A minibinder against an HTH arsR-type domain-containing protein from Chitinophagaceae

Target sequence: MVTTLEIKPILLKKGELVLRALNHKLRQDIISLIHEYGEVNVTEIYVRLKLEQTVVSQHLSILRKAGFVNTRRDGKQIHYSINYEKLELVHNNVASLLL

Starting binder sequence: SIIKDLFKKVEKFYKKLKRVMRKHPKLRKLAANPDIGAAEAALALLDVYLEAEEKGELEEPVIKENLKLFEKIKRFIRNVGGYDEERLRRQ

In silico complex, binder last:
Amino acid sequence: MVTTLEIKPILLKKGELVLRALNHKLRQDIISLIHEYGEVNVTEIYVRLKLEQTVVSQHLSILRKAGFVNTRRDGKQIHYSINYEKLELVHNNVASLLL
Amino acid sequence: SIIKDLFKKVEKFYKKLKRVMRKHPKLRKLAANPDIGAAEAALALLDVYLEAEEKGELEEPVIKENLKLFEKIKRFIRNVGGYDEERLRRQ
């Protein structure tokens, strides 16, 4: 009965989402853009990155489900900001993987 | 910055996983697929490891050679995947 050796299905699913979210150039560009400006809406992202709105929206959904961005509704617009607590956690654990 | 460093580390991790996958017979075809990323690679390796652990086959060469990596992948998933559960329990 060593609970630290078991991986619950829900943890595997969430870990998968995190790794998938970061393993894409466009999502990395989106994270960097949001970090640079602090908080942005979808229009600011797709205009600056010269991408289609639907493409950006799909990538933002992936980032949100993985916990890397927070949302704030402002009327018709949704604003995105970085969840730095999650980013730091993931950074520290990826660094550990490479040792 | 921490963000750029994170992306570089994820890329290095991905390359390490693909290298290990190429050594494993069941995974060589998947490792050659340019469309898979770090998530698919980590899950494929973890599946092989968990199956071997369940069957008591941890002495297989590729498994044994990479036991430390497999344990680190398990810890990564527990720590990173469990983040939201832990936060909810604290609330």

Nothing was tested at the bench; all structures and effects on binding are a model's predictions.

The first round swapped the binder's K to E at position 8 and N to Q at position 33. Predicted affinity did not depart from that of the parent sequence, the best design so far, which was kept. Neither position held a steady target contact before or after.

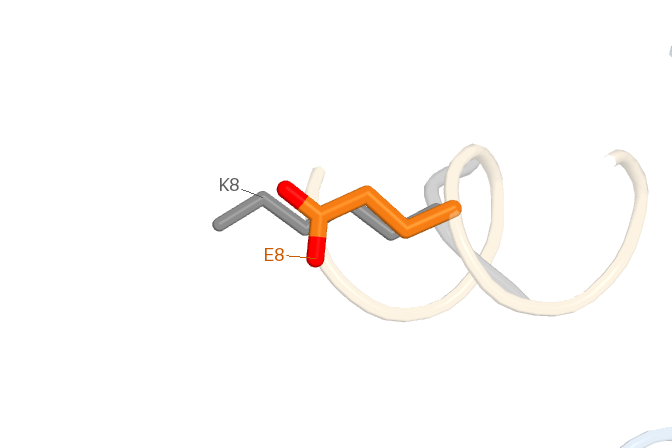
K to E at position 8, with no target residue near enough to draw; close-ups show old side chains gray, new ones orange and target residues blue. Each close-up shows one of several predicted models, with close polar atoms joined by dashes; only those that persist from model to model count as bonds in the text.

Round two swapped I to V at position 3 and L to M at position 6. Predicted binding was preserved, and the parent stayed. In the binder's first helix, V3 still met target I31, H35 and L87, and M6 still met target L22, L87, V90 and H91. Both sites apparently tolerated a similar hydrophobic side chain.

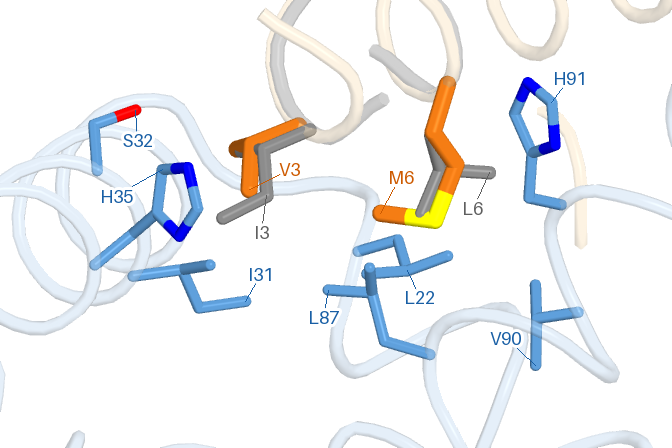
The swaps at 3 and 6, with target L22, I31, H35, L87, V90 and H91.

Round three paired L to M at position 6 with K to Y at position 72. Modelled engagement faded, and both were dropped. M6 kept its partners, while Y72, in the fourth helix, lay against target S96 and L97 without lysine's hydrogen bond to the S96 backbone. That bond had vanished harmlessly in round two, so the ring itself may have fitted poorly.

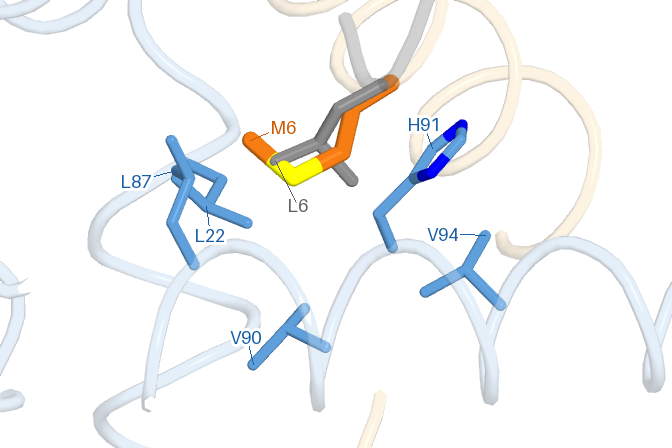
L to M at position 6, with target L22, L87, V90, H91 and V94.

Round four swapped I to T at position 2, L to M at 6 and F to Q at 7. Predicted affinity declined, and the parent stood. T2 still touched target H91, but Q7 kept only target Q28, losing phenylalanine's contact with I31. Making the first helix's binding face more polar plausibly carried the cost.

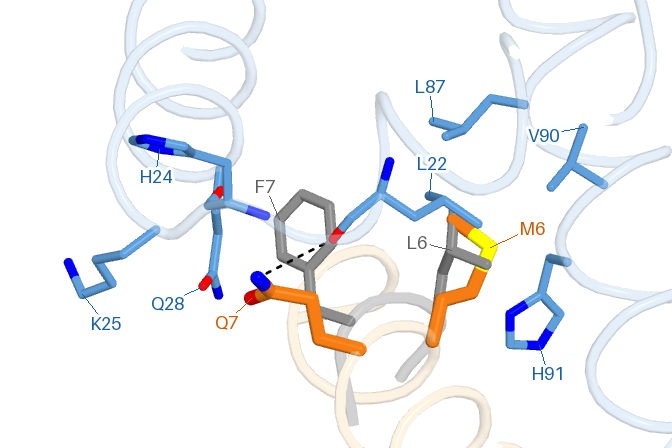
The swaps at 6 and 7, with target L22, Q28, L87, V90 and H91.

Round five swapped A to V at position 42, K to F at 72 and I to V at 77. Computed binding was impaired, and the set was discarded. V42 only grazed the target, and V77 retained target L11 and L12. F72 reached target N93, V94 and L97, while binder F76 lost L97, suggesting competition between the rings.

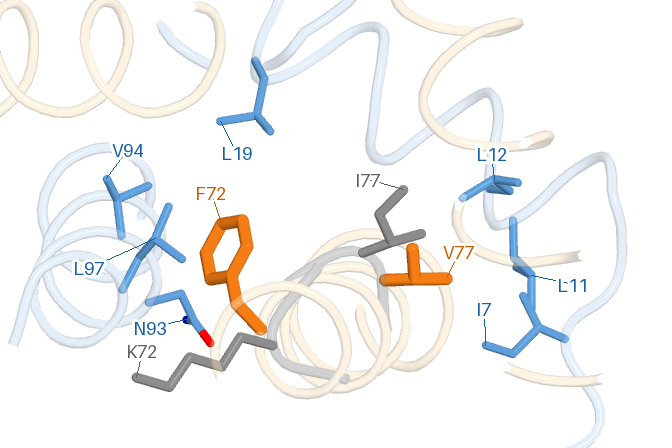
The swaps at 72 and 77, with target L11, L12, N93, V94 and L97.

Round six swapped L to Q at position 6, E to Y at 40 and R to Y at 78. Engagement was predicted to weaken, and none was kept. The binder shifted, and Q6 left leucine's largely hydrophobic site. Y40 traded a salt bridge to target R20 for packing against E16, L19 and R20, while Y78 touched target L11 and hydrogen-bonded to the E6 and K8 backbone. Either the lost leucine or the lost salt bridge could have been responsible.

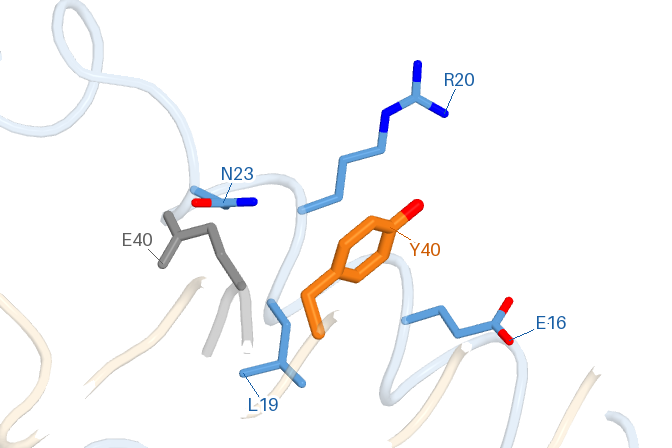
E to Y at position 40, with the old binder overlaid on the new pose, beside target E16, L19, R20 and N23.

Round seven swapped K to E at position 12 and R to Y at 78. Predicted affinity improved, and this became the parent sequence. E12 rested against target L98 as lysine had. Where arginine had only brushed target T4 and L11, Y78 lay against L5, I7 and L11. An aromatic ring suits such an aliphatic patch, although the charge reversal at 12 may also have contributed.

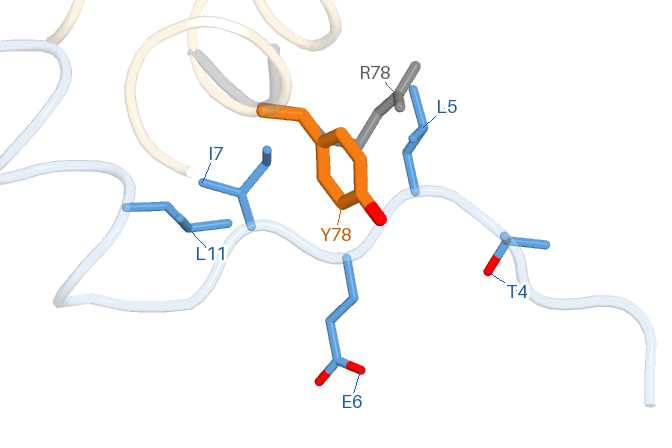
R to Y at position 78, with target T4, L5, E6, I7 and L11.

Round eight swapped A to V at position 42 and I to L at 73. Modelled binding improved, and both were carried forward. Glancing contacts became firm ones, V42 in the third helix with target L19 and L73 with target L97. Together they probably filled small gaps beside these leucines, which also suggested that V42 alone did not explain round five.

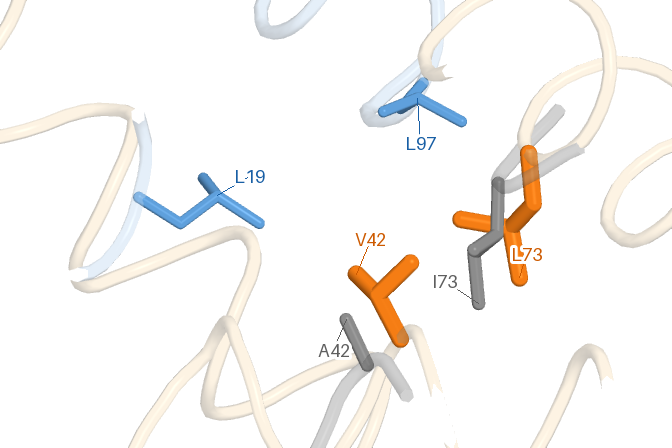
The swaps at 42 and 73, with target L19 and L97.

Round nine swapped K to E at position 8, Y to K at 14 and F to Y at 70. Predicted engagement intensified, and all three entered the parent sequence. None of these positions steadily touched the target before or after, so the contacts did not explain the gain.

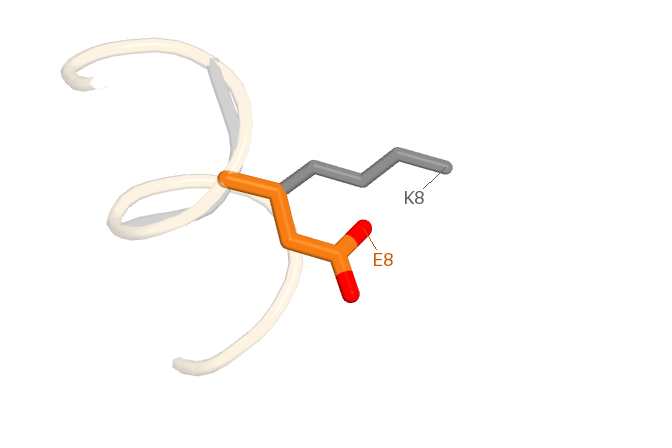
K to E at position 8, with no target residue close enough to draw.

Round ten swapped L to Q at position 50 and Y to P at 83. Computed affinity was essentially unchanged, and the parent was retained. Position 50 made no steady contact either way. P83 gave up tyrosine's hydrogen bond to target E85 and its contacts with E85, K86 and L89, which therefore seemed dispensable.

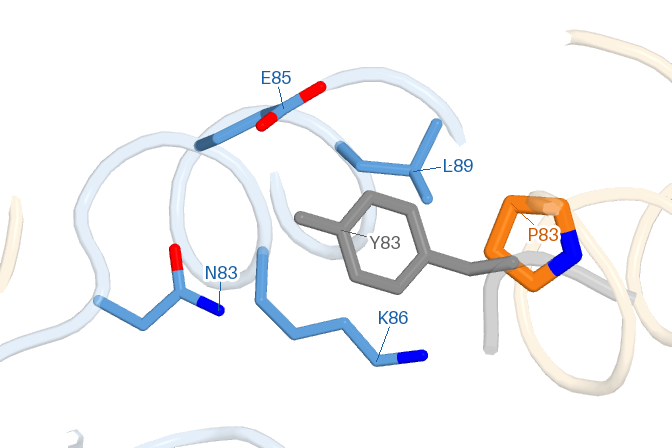
Y to P at position 83, with target N83, E85, K86 and L89.

Round eleven swapped K to Q at position 16, A to K at 39 and G to P at 81. Predicted binding was severely impaired, and all were rejected. The pose moved, and Q16 lost lysine's hydrogen bond to the target's L97 backbone and its close contact with L98. K39 met target L12 and E16, losing alanine's contact with L19, while P81 met target K86, L89 and V90. A long side chain at 39 or a rigid proline at 81 could have displaced the binder.

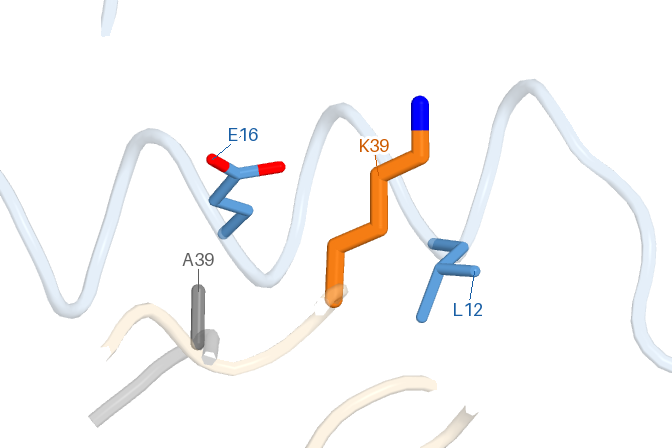
A to K at position 39, with the old binder overlaid on the new pose, beside target L12 and E16.

Round twelve swapped I to L at position 2 and L to S at 43. Modelled engagement remained steady, and the parent stayed. L2 moved from target L87 and E88 to H91. S43 replaced leucine's packing against target L12 and E16 with a hydrogen bond to E16, perhaps an even exchange.

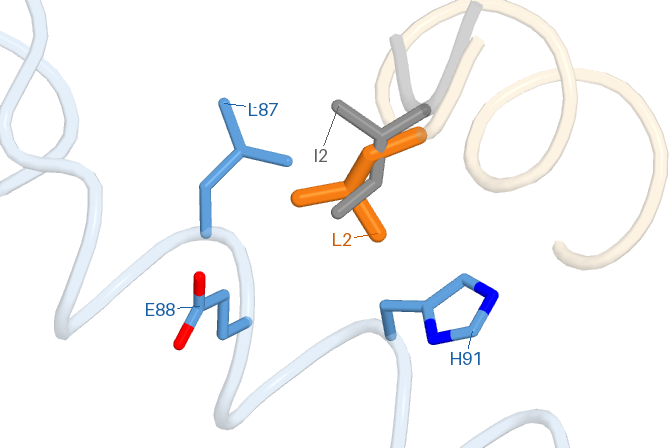
I to L at position 2, with target L87, E88 and H91.

Round thirteen swapped L to Q at position 6 and E to Q at 12. Predicted affinity fell sharply, and both were discarded. Q12 still touched target L98. Q6 hydrogen-bonded to the target's L87 backbone but lost L22 and V90, and binder I2 and I3 lost L87. As in round six, a polar amide seemed a poor occupant of this hydrophobic site, though it was never tested alone.

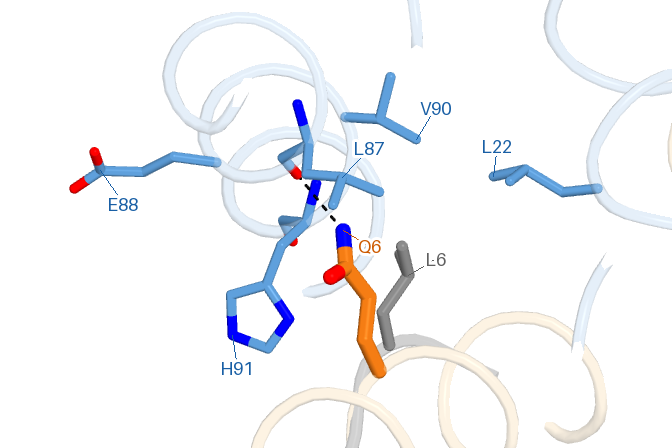
L to Q at position 6, with target L22, L87, E88, V90 and H91.

Round fourteen swapped I to L at position 2 and K to R at 72. Computed binding was preserved, and neither was adopted. L2 again moved to target H91. R72 kept target L97 and restored the hydrogen bond to the S96 backbone, without evident benefit. Unlike the rings tried there, arginine shares lysine's flexibility and charge.

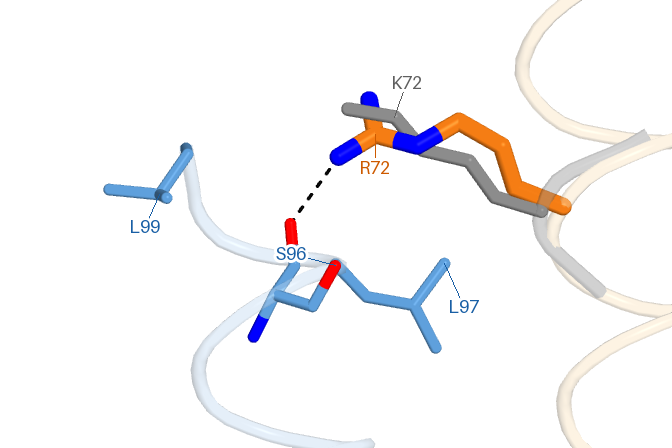
K to R at position 72, with target S96, L97 and L99.

Round fifteen swapped L to F at position 6, E to V at 40 and L to F at 43. Predicted engagement faded, and the parent stood. F6 kept leucine's partners, V40 lost the salt bridge to target R20, and F43 kept target E16 but lost L12. The broken salt bridge was a plausible cause, as was crowding by either ring.

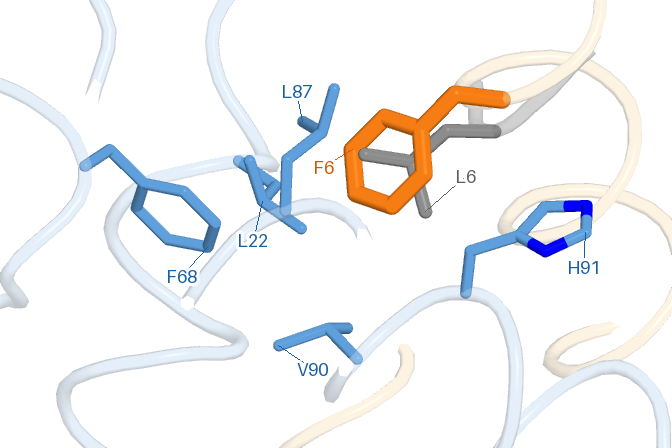
L to F at position 6, with target L22, F68, L87, V90 and H91.

Round sixteen swapped K to S at position 16, K to Y at 74 and G to T at 81. Modelled affinity declined steeply, and none was kept. The binder shifted: S16 lost target L97 and L98, Y74 kept target I7 but lost L5, and T81 met target K14. As in round eleven, binder K16 and G81 were replaced together and F13 lost target L19 and V94, so either position might have been critical.

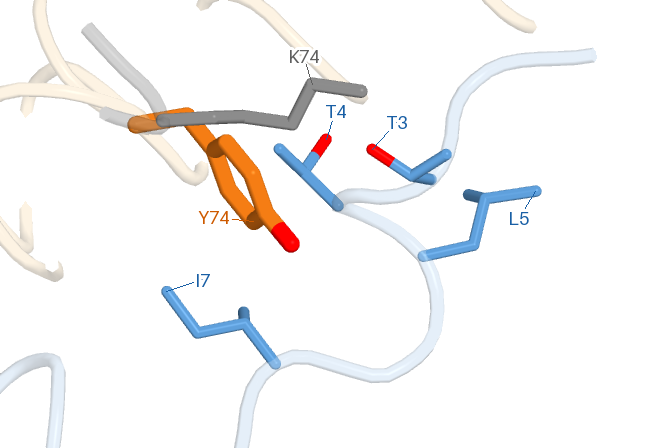
K to Y at position 74, with target T3, T4, L5 and I7.

Round seventeen swapped V to I at position 10, L to M at 73 and F to L at 76. Predicted binding was preserved, and the parent stayed. I10 sat more closely against target L22, M73 kept target L97, and L76 held target L19, N93 and V94 while adding L97. Position 76 apparently did not require an aromatic ring.

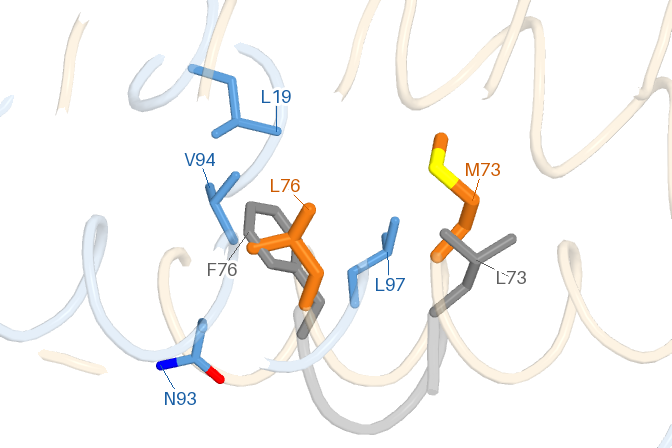
The swaps at 73 and 76, with target L19, N93, V94 and L97.

The best design was the parent sequence from round nine, carrying E8, E12, K14, V42, Y70, L73 and Y78. It was predicted to bind far better than the starting binder, with a confidently modelled interface.

Final binder sequence: SIIKDLFEKVEEFKKKLKRVMRKHPKLRKLAANPDIGAAEAVLALLDVYLEAEEKGELEEPVIKENLKLYEKLKRFIYNVGGYDEERLRRQ

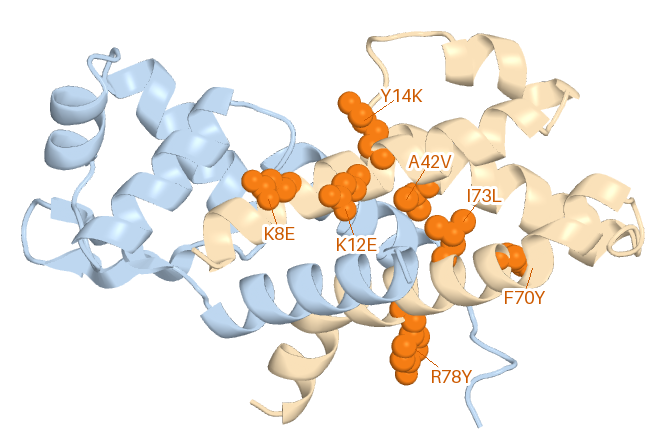
The final complex, with the target pale blue, the binder pale orange and side chains that differ from the start as orange spheres.

For this target, the predictions favor a mostly hydrophobic face built from the binder's first, third and fourth helices. Binder position 6 suits leucine or methionine against target L22, L87, V90 and H91, flanked by hydrophobic residues at 3 and 7 against target I31. Binder F13, V42, L73 and phenylalanine or leucine at 76 cover target L19, V94 and L97, while I77 and Y78 cover the target's L5, I7, L11 and L12. The predictions also favor keeping binder E40 opposite target R20, K16 beside the target's L97 backbone, small residues at 39 and 81, and lysine or arginine at 72. Positions 43 and 83 appear more forgiving. They disfavor glutamine at 6 or 7, rings at 72, and replacing K16 and G81 together, though each of these lessons rests on swaps made in combination.